# A Three-Helix Minibinder Against Bacterial Adenylate Kinase

A leucine in a loop of bacterial adenylate kinase offers a nonpolar foothold in a site rich in charged side chains. The starting design, a 66-residue minibinder of three helices, rests against this leucine and the helices and loops around it.

Target sequence: MLNIVIFGAPGSGKGTQSERIVEKYGINHISTGDVLRAEIKNGTELGKTAKGYIDQGQLIPDELMIDILASVFDSFKDSKGVIFDGFPRTIAQAEALKKMLAERGQDVSVMLDLEVPEDELMVRLIKRGKDSGRADDNEETIKKRLHVYHSQTSPLIDWYKNEKKYQHINGLGTMDGIFADICEAVDKL

Starting binder sequence: SRREESRRQYRETFDFLSRVNGAQALLFADVIEKARDPEEYYELLELFGPQRRILARRLAREAAAQ

Backbone model:
Amino acid sequence: MLNIVIFGAPGSGKGTQSERIVEKYGINHISTGDVLRAEIKNGTELGKTAKGYIDQGQLIPDELMIDILASVFDSFKDSKGVIFDGFPRTIAQAEALKKMLAERGQDVSVMLDLEVPEDELMVRLIKRGKDSGRADDNEETIKKRLHVYHSQTSPLIDWYKNEKKYQHINGLGTMDGIFADICEAVDKL
Amino acid sequence: SRREESRRQYRETFDFLSRVNGAQALLFADVIEKARDPEEYYELLELFGPQRRILARRLAREAAAQ
Repeated sequence: MLNIVIFGAPGSGKGTQSERIVEKYGINHISTGDVLRAEIKNGTELGKTAKGYIDQGQLIPDELMIDILASVFDSFKDSKGVIFDGFPRTIAQAEALKKMLAERGQDVSVMLDLEVPEDELMVRLIKRGKDSGRADDNEETIKKRLHVYHSQTSPLIDWYKNEKKYQHINGLGTMDGIFADICEAVDKL
Repeated sequence: SRREESRRQYRETFDFLSRVNGAQALLFADVIEKARDPEEYYELLELFGPQRRILARRLAREAAAQ
């Protein structure tokens, strides 16, 4: 089983690289944001519960998030593994993911950290905002997102290093070159 | 305009969540980023509206009581 956790800041190309990993290794993709949106929209029991928290002005508990991810994980028939995108974001969530996989006789194979310098991320995201008009792509909002991203992921980088599962990927370069570096890292597992 | 109002709503929600729980702020941003069209974008912003407004009021009351 090939289970990958992928980290990448907004604008890093994480989405594109995740799609290429899925295609090459035949694994499934779990995007936490997409899964949550789909569960709520489809009115699943877990989706109804999550919406209930949101409607009451409450944060979504980690326990509920891992239950949603586990439900999606278990739905994949004949899976060769999963790439997790957008989860974990806290040490408690990383421990919950490890436990969920261990209950299924599995583990995280590697955490890929797709790193891009902040000045390059700013250029990419400002350009995307001009093209799309999305609220999250102005300079002030982008700086805040990047600050929160790094604050949330810094302890997780250490956690995965202690688990001997951390792999840095240089996110500067062509998409093909970065993907080749990812494949080199994954193929050594 | 509706676009300008949605930008303000996004910023206010993200800023609030980032102060309370950074992981929830990133989850909100991930959900919003994947909106397929402008109407879904507005629907998703409204989905998280109660969380910001209700929780912010409660935390403000708790802080004032200390």

Each design adds mutations to the template, the best binder so far, and is compared with it. Every structure and outcome here comes from prediction, and no affinity has been measured.

## The central helix and its neighbours

The first design carries A29G, and predicted affinity decreases sharply. The binder's Ala29, in helix 2, only grazes the target's Arg145, and with glycine there the binder cannot be placed reliably. So light a contact hardly explains the loss; more plausibly, the flexibility of glycine destabilises the helix.

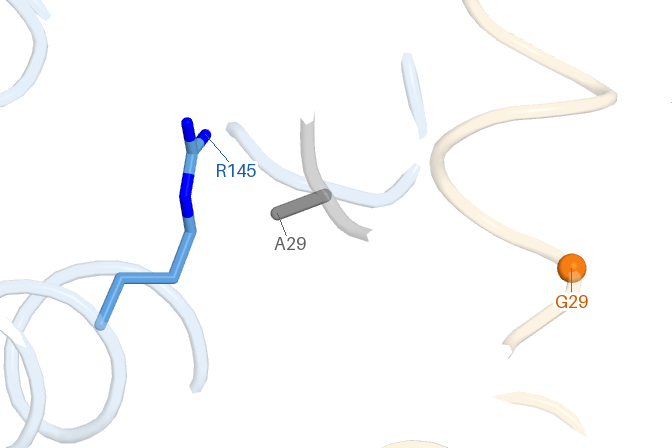
A29G laid onto the template's pose near target Arg145, with the old side chain in gray, the new in orange and the target's residues in blue. Only one of the repeated predictions is pictured each time, with dashes for its possible hydrogen bonds; some don't hold up in repeat predictions, and the text doesn't count them.

With A35M and L55F, computed binding goes down. Met35 keeps the binder loop's backbone hydrogen bond to the target's Arg134, whereas Phe55 in helix 3 loses the contact that leucine makes with the target's Leu59. New salt bridges elsewhere evidently do not compensate, although neither mutation can be blamed alone.

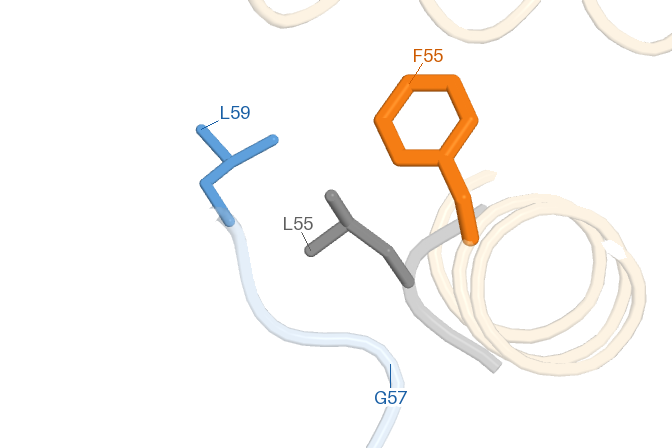
L55F beside target Gly57 and Leu59.

Pairing R7K with Y41E is expected to enhance affinity, and this design becomes the template. Lys7 in helix 1 lies against the target's Ala135, as arginine does. Glu41 in helix 3 keeps tyrosine's hydrogen bond to the Ala135 backbone and adds packing there, despite approaching the target's negative Asp136. The binder's Tyr10 also gains contact with target Arg145. A closer fit in this region may account for the pair's advantage.

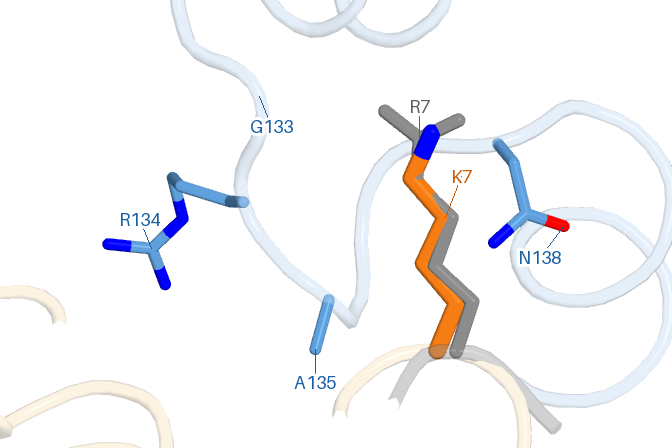
R7K with target Gly133, Arg134, Ala135 and Asn138.

## The charged face around Arg145 and Asp34 of the target

D15R, E33T and I54L together leave predicted affinity about the same. Arg15 gives up a salt bridge to the target's Lys144, Thr33 trades a salt bridge to target Arg145 for a hydrogen bond, and Leu54 preserves packing on target Gln56 and Gly57. Threonine also removes a negative charge from beside target Asp136, so gains and losses may cancel. The template is retained.

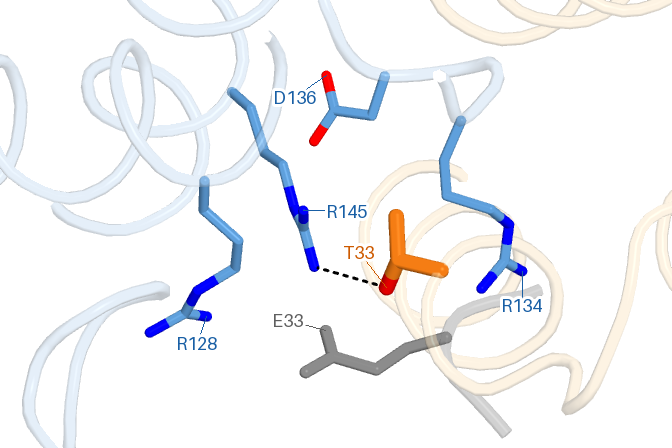
E33T among target Arg128, Arg134, Asp136 and Arg145.

The combination of E33L, K34R and E41D is expected to hurt greatly. In the template, these positions respectively pair with the target's Arg145, touch its Asp34 and hydrogen bond to its Ala135. The variant yields no dependable pose, so the cause is uncertain, though leucine cannot offer the polar bonds that glutamate or threonine makes at position 33.

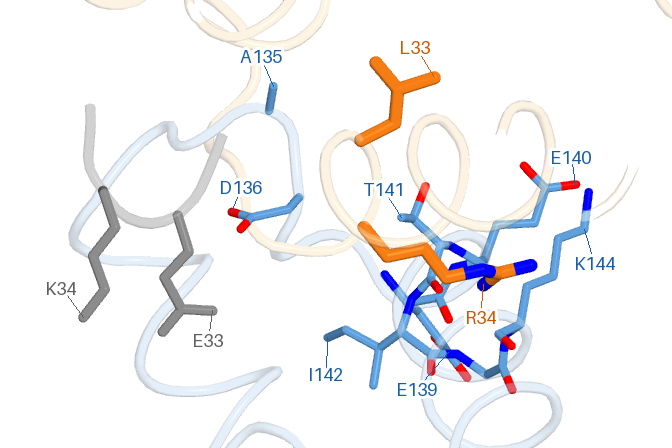
K34R and E33L laid onto the template's pose, with target Ala135, Asp136 and Glu139 through Lys144.

S6T makes no appreciable difference to computed binding and is not kept. Threonine's extra methyl group turns a glancing contact between helix 1 and the target's Ala135 into firmer packing, which apparently adds little.

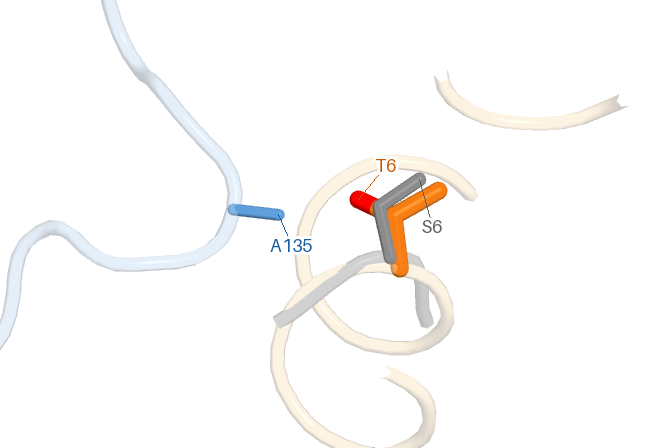
S6T next to target Ala135.

With K34A alone, predicted affinity increases, and the mutation is carried forward. Alanine in helix 2 still touches the target's Asp34, with which the template's lysine forms no salt bridge. Elsewhere, the binder's Arg3 and Lys7 gain salt bridges to target Asp137, and its Tyr10 gains a hydrogen bond to target Arg145. A small, helix-favouring residue may let the whole binder settle better.

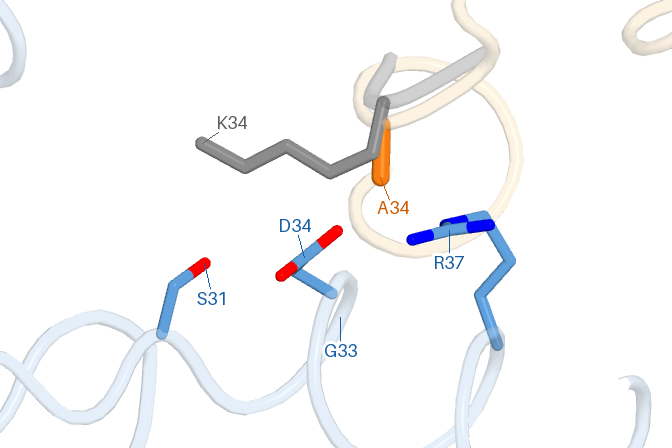
K34A with target Ser31, Gly33, Asp34 and Arg37.

## The target loops bearing Leu59 and Ala135

When N21Y and Q24N are introduced, computed binding goes down steeply. Tyr21 stays on the target's Leu59 and adds a hydrogen bond to the backbone of its Gly57. Asn24 also touches Leu59 but loses glutamine's hydrogen bond to the backbone of target Ile60, and helix 3 sheds contacts along the same loop. Asparagine may be too short, or tyrosine may displace its neighbours.

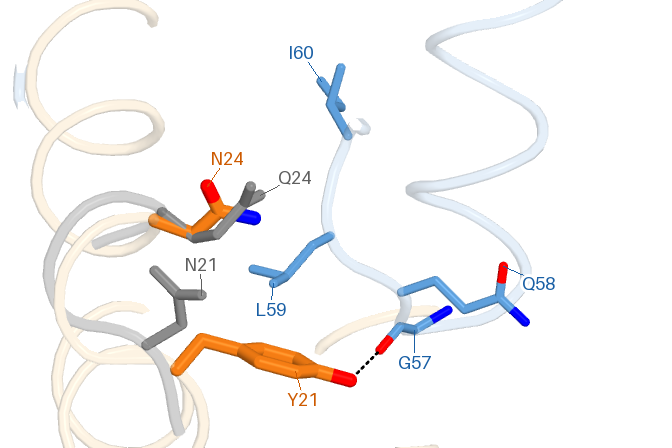
Q24N and N21Y along target Gly57, Gln58, Leu59 and Ile60.

A design with L17I, E33D and E41S has much the same predicted affinity as the template, which stays in place. Ile17 loses a faint contact with the target's Leu59, and Ser41 lets go of its Ala135. Asp33 forms salt bridges with target Arg134 and Arg145, where glutamate reaches Arg128 and Arg145. This arginine cluster seems to accept either acid.

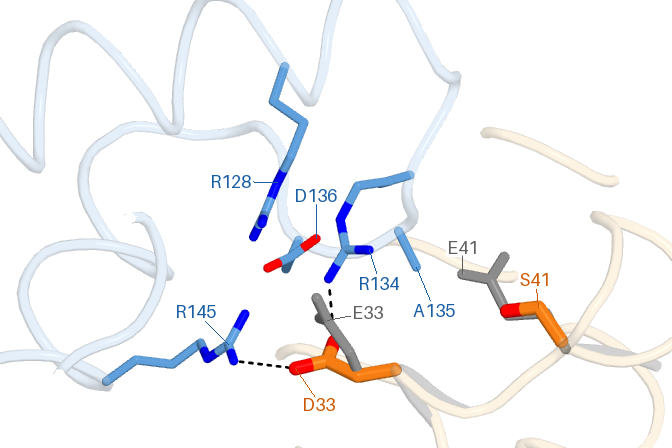
E33D and E41S with target Arg128, Arg134, Ala135, Asp136 and Arg145.

Q24W with E40D is expected to reduce affinity severely. No reliable complex emerges to compare with the template, where Gln24 bonds to the target's Ile60 backbone and Glu40 pairs with its Arg37 and Lys41. Tryptophan may be too bulky to stand in for glutamine, while aspartate may fall short of those basic partners.

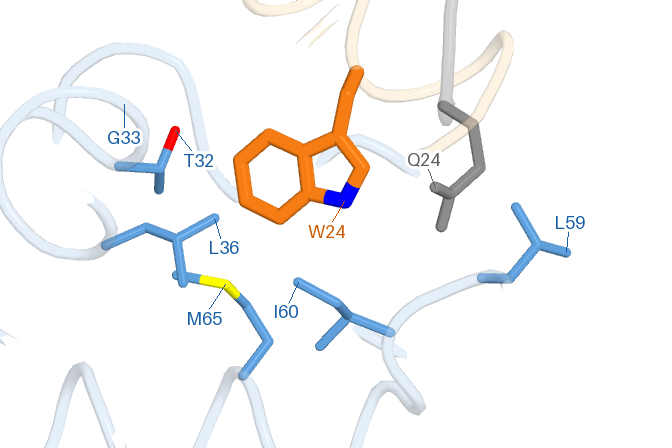
Q24W amid target Thr32, Leu36, Leu59, Ile60 and Met65.

After K7Q, L17R and L45K, predicted affinity decreases by a wide margin, and the binder's placement becomes uncertain. Glutamine lacks the charge that pairs Lys7 with the target's Asp137. The binder's Leu17 and Leu45 only brush the target, so charged replacements might instead disturb packing among the binder's own helices.

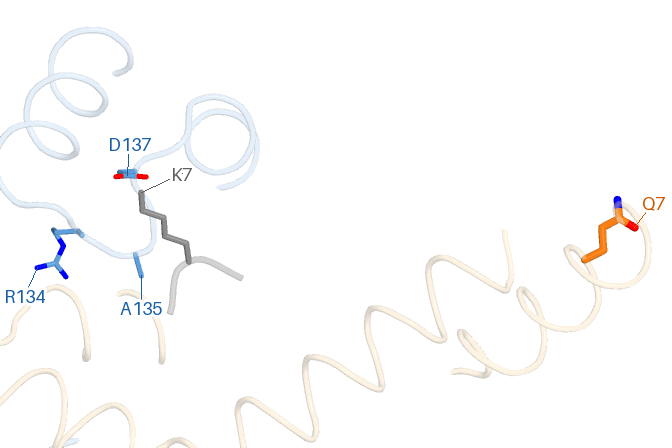
K7Q laid onto the template's pose beside target Arg134, Ala135 and Asp137.

## The binder's third helix and the loop before it

R36Q leaves computed binding essentially level and is not adopted. The binder's Arg36 sits near the like charge of the target's Arg37, whereas glutamine only skims that residue and target Asp34. Removing the apparent repulsion brings no clear benefit, perhaps because a loop arginine can turn toward solvent.

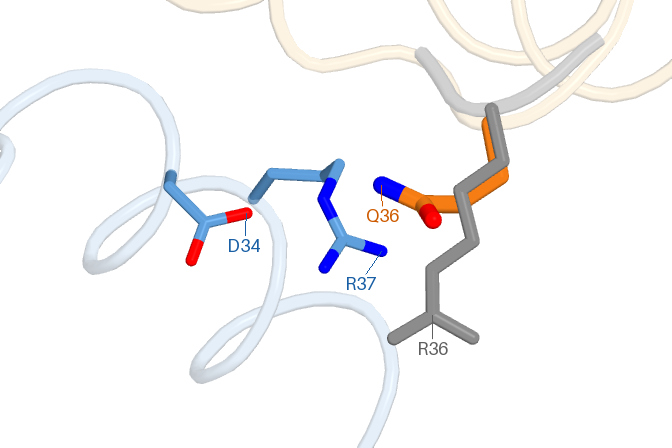
R36Q near target Asp34 and Arg37.

E41W, L45F and Q51T are together expected to hurt substantially. Trp41 lies on the target's Arg134 and Ala135 without glutamate's hydrogen bond, and Phe45 makes no lasting contact. Thr51 still bonds to the backbone of the target's Ile54 but loses glutamine's hydrogen bond and packing with target Gln58. Since the design containing Ser41 tolerates a missing bond at that position, suspicion falls more on the shortened residue 51 or the added aromatic bulk.

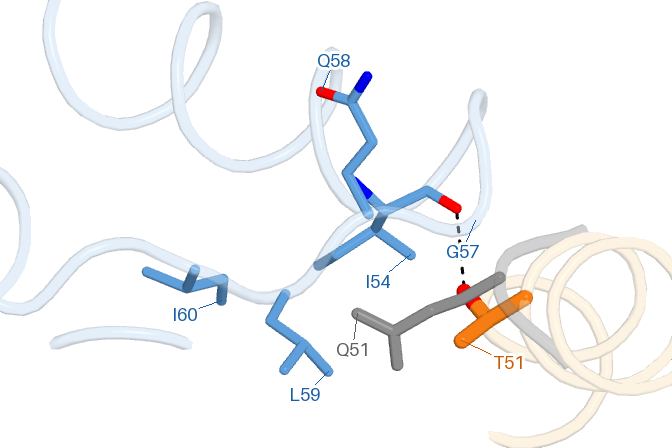
Q51T with target Ile54 and Gly57 through Ile60.

For Q24Y, I32Y and R36Q, computed binding goes down. Tyr24 packs against the target's Leu59 and Ile60 but forfeits the backbone hydrogen bond. Tyr32 gains contacts with target Ala135 and Asp136, and Gln36 with target Arg37, while helix 1 loses its salt bridges to target Asp137. R36Q is neutral alone, which suggests that one or both tyrosines are responsible.

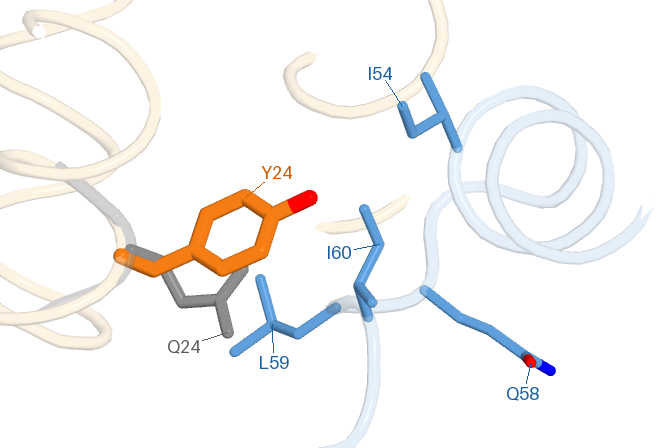
Q24Y beside target Ile54, Gln58, Leu59 and Ile60.

## The face of the binder's first helix

With K7H, predicted affinity holds steady, and the template is unchanged. Histidine remains against the target's Ala135 and replaces the salt bridge to its Asp137 with hydrogen bonds to that residue and to the backbone of target Arg134. Neutral polar bonds can apparently substitute for the charge pair here.

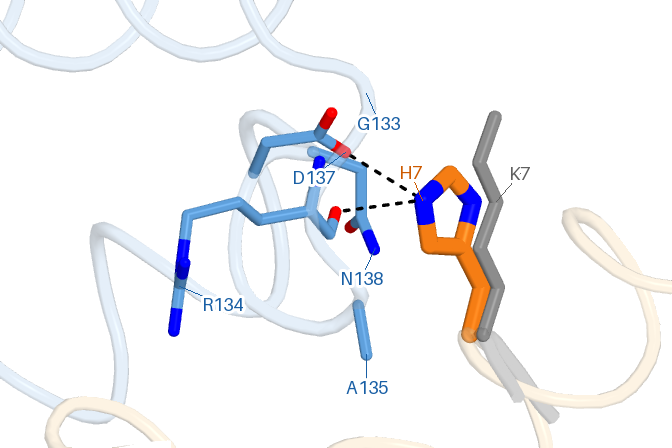
K7H with target Gly133, Arg134, Ala135, Asp137 and Asn138.

The set K7R, F16V and D37S is expected to help, giving a new template. Arg7, the starting residue, makes the same contacts as lysine with the target's Ala135 and Asp137. Binder positions 16 and 37 have no stable contact with the target before or after. The binder's Val20 now meets target Leu59 as its Leu55 leaves, and its Glu33 loses the salt bridge to target Arg145. These contacts do not readily explain the gain.

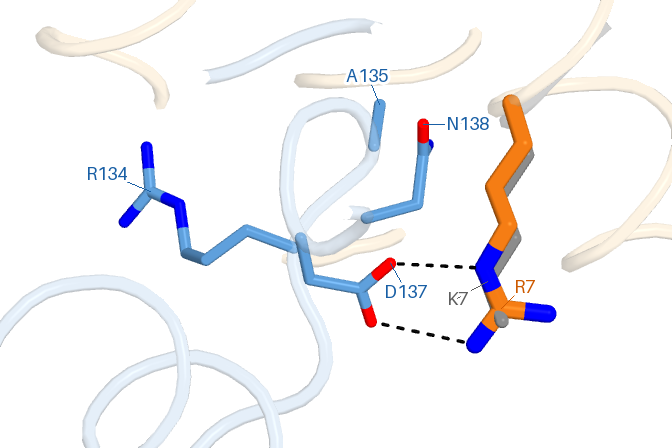
K7R with target Arg134, Ala135, Asp137 and Asn138.

Y10F, R11A and P50R leave computed binding roughly where it is and are not retained. Phe10 keeps packing on the target's Thr141 and Arg145 but loses tyrosine's hydrogen bond to the latter and its contacts with target Ala135 and Asp136. Binder position 11 remains marginal, while Arg50 turns proline's packing on target Asp55 into a salt bridge that may offset those losses.

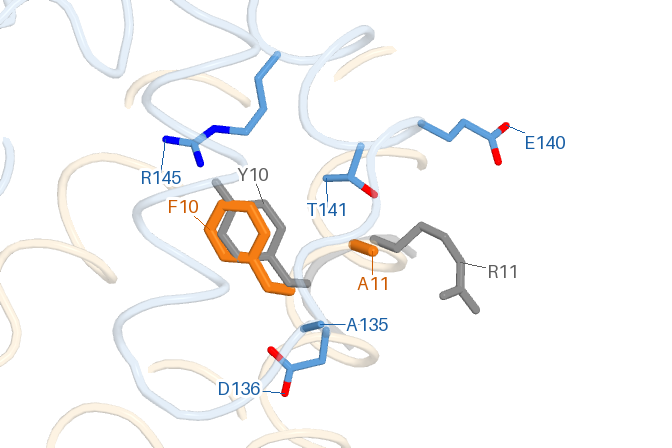
Y10F and R11A with target Ala135, Asp136, Glu140, Thr141 and Arg145.

## What the target asks of a binder

The best design overall differs from the start by F16V, K34A, D37S and Y41E. Its interface is modelled with confidence, and its predicted affinity is far higher than the starting design's.

Final binder sequence: SRREESRRQYRETFDVLSRVNGAQALLFADVIEAARSPEEEYELLELFGPQRRILARRLAREAAAQ

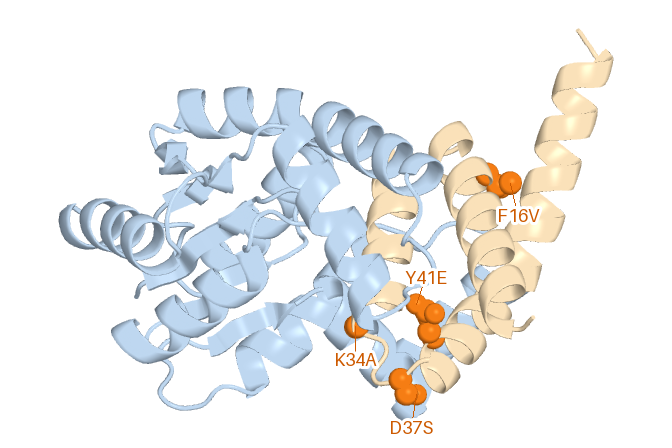
The whole final complex, with the target in pale blue, the binder in pale orange and side chains that differ from the start as orange spheres.

The predictions favour glutamine at binder positions 24 and 51, where it reaches the target backbone on either side of Leu59. Every design replacing either has lower computed binding, although each carries other mutations too. In helix 2, single mutations support alanine over glycine at 29 and alanine over lysine at 34.

Toward the target's Arg134 to Asp137 loop, the models favour arginine, lysine or histidine at binder position 7 and a polar residue at 33, with glutamate or serine acceptable at 41. The binder's Tyr10 and Phe14 supply aromatic packing near target Arg145, and its Asp30 and Glu40 pair with target Arg89 and Arg37. The binder's Leu26, Leu27, Val31, Leu47 and Phe48 provide further nonpolar contact, though none is varied here.

The predictions argue against glycine at 29 and, less certainly, against shorter or aromatic residues at 24, a shorter one at 51, leucine at 33 and charges at 17 and 45. They favour well-formed helices whose polar side chains have the reach to meet the target's loops.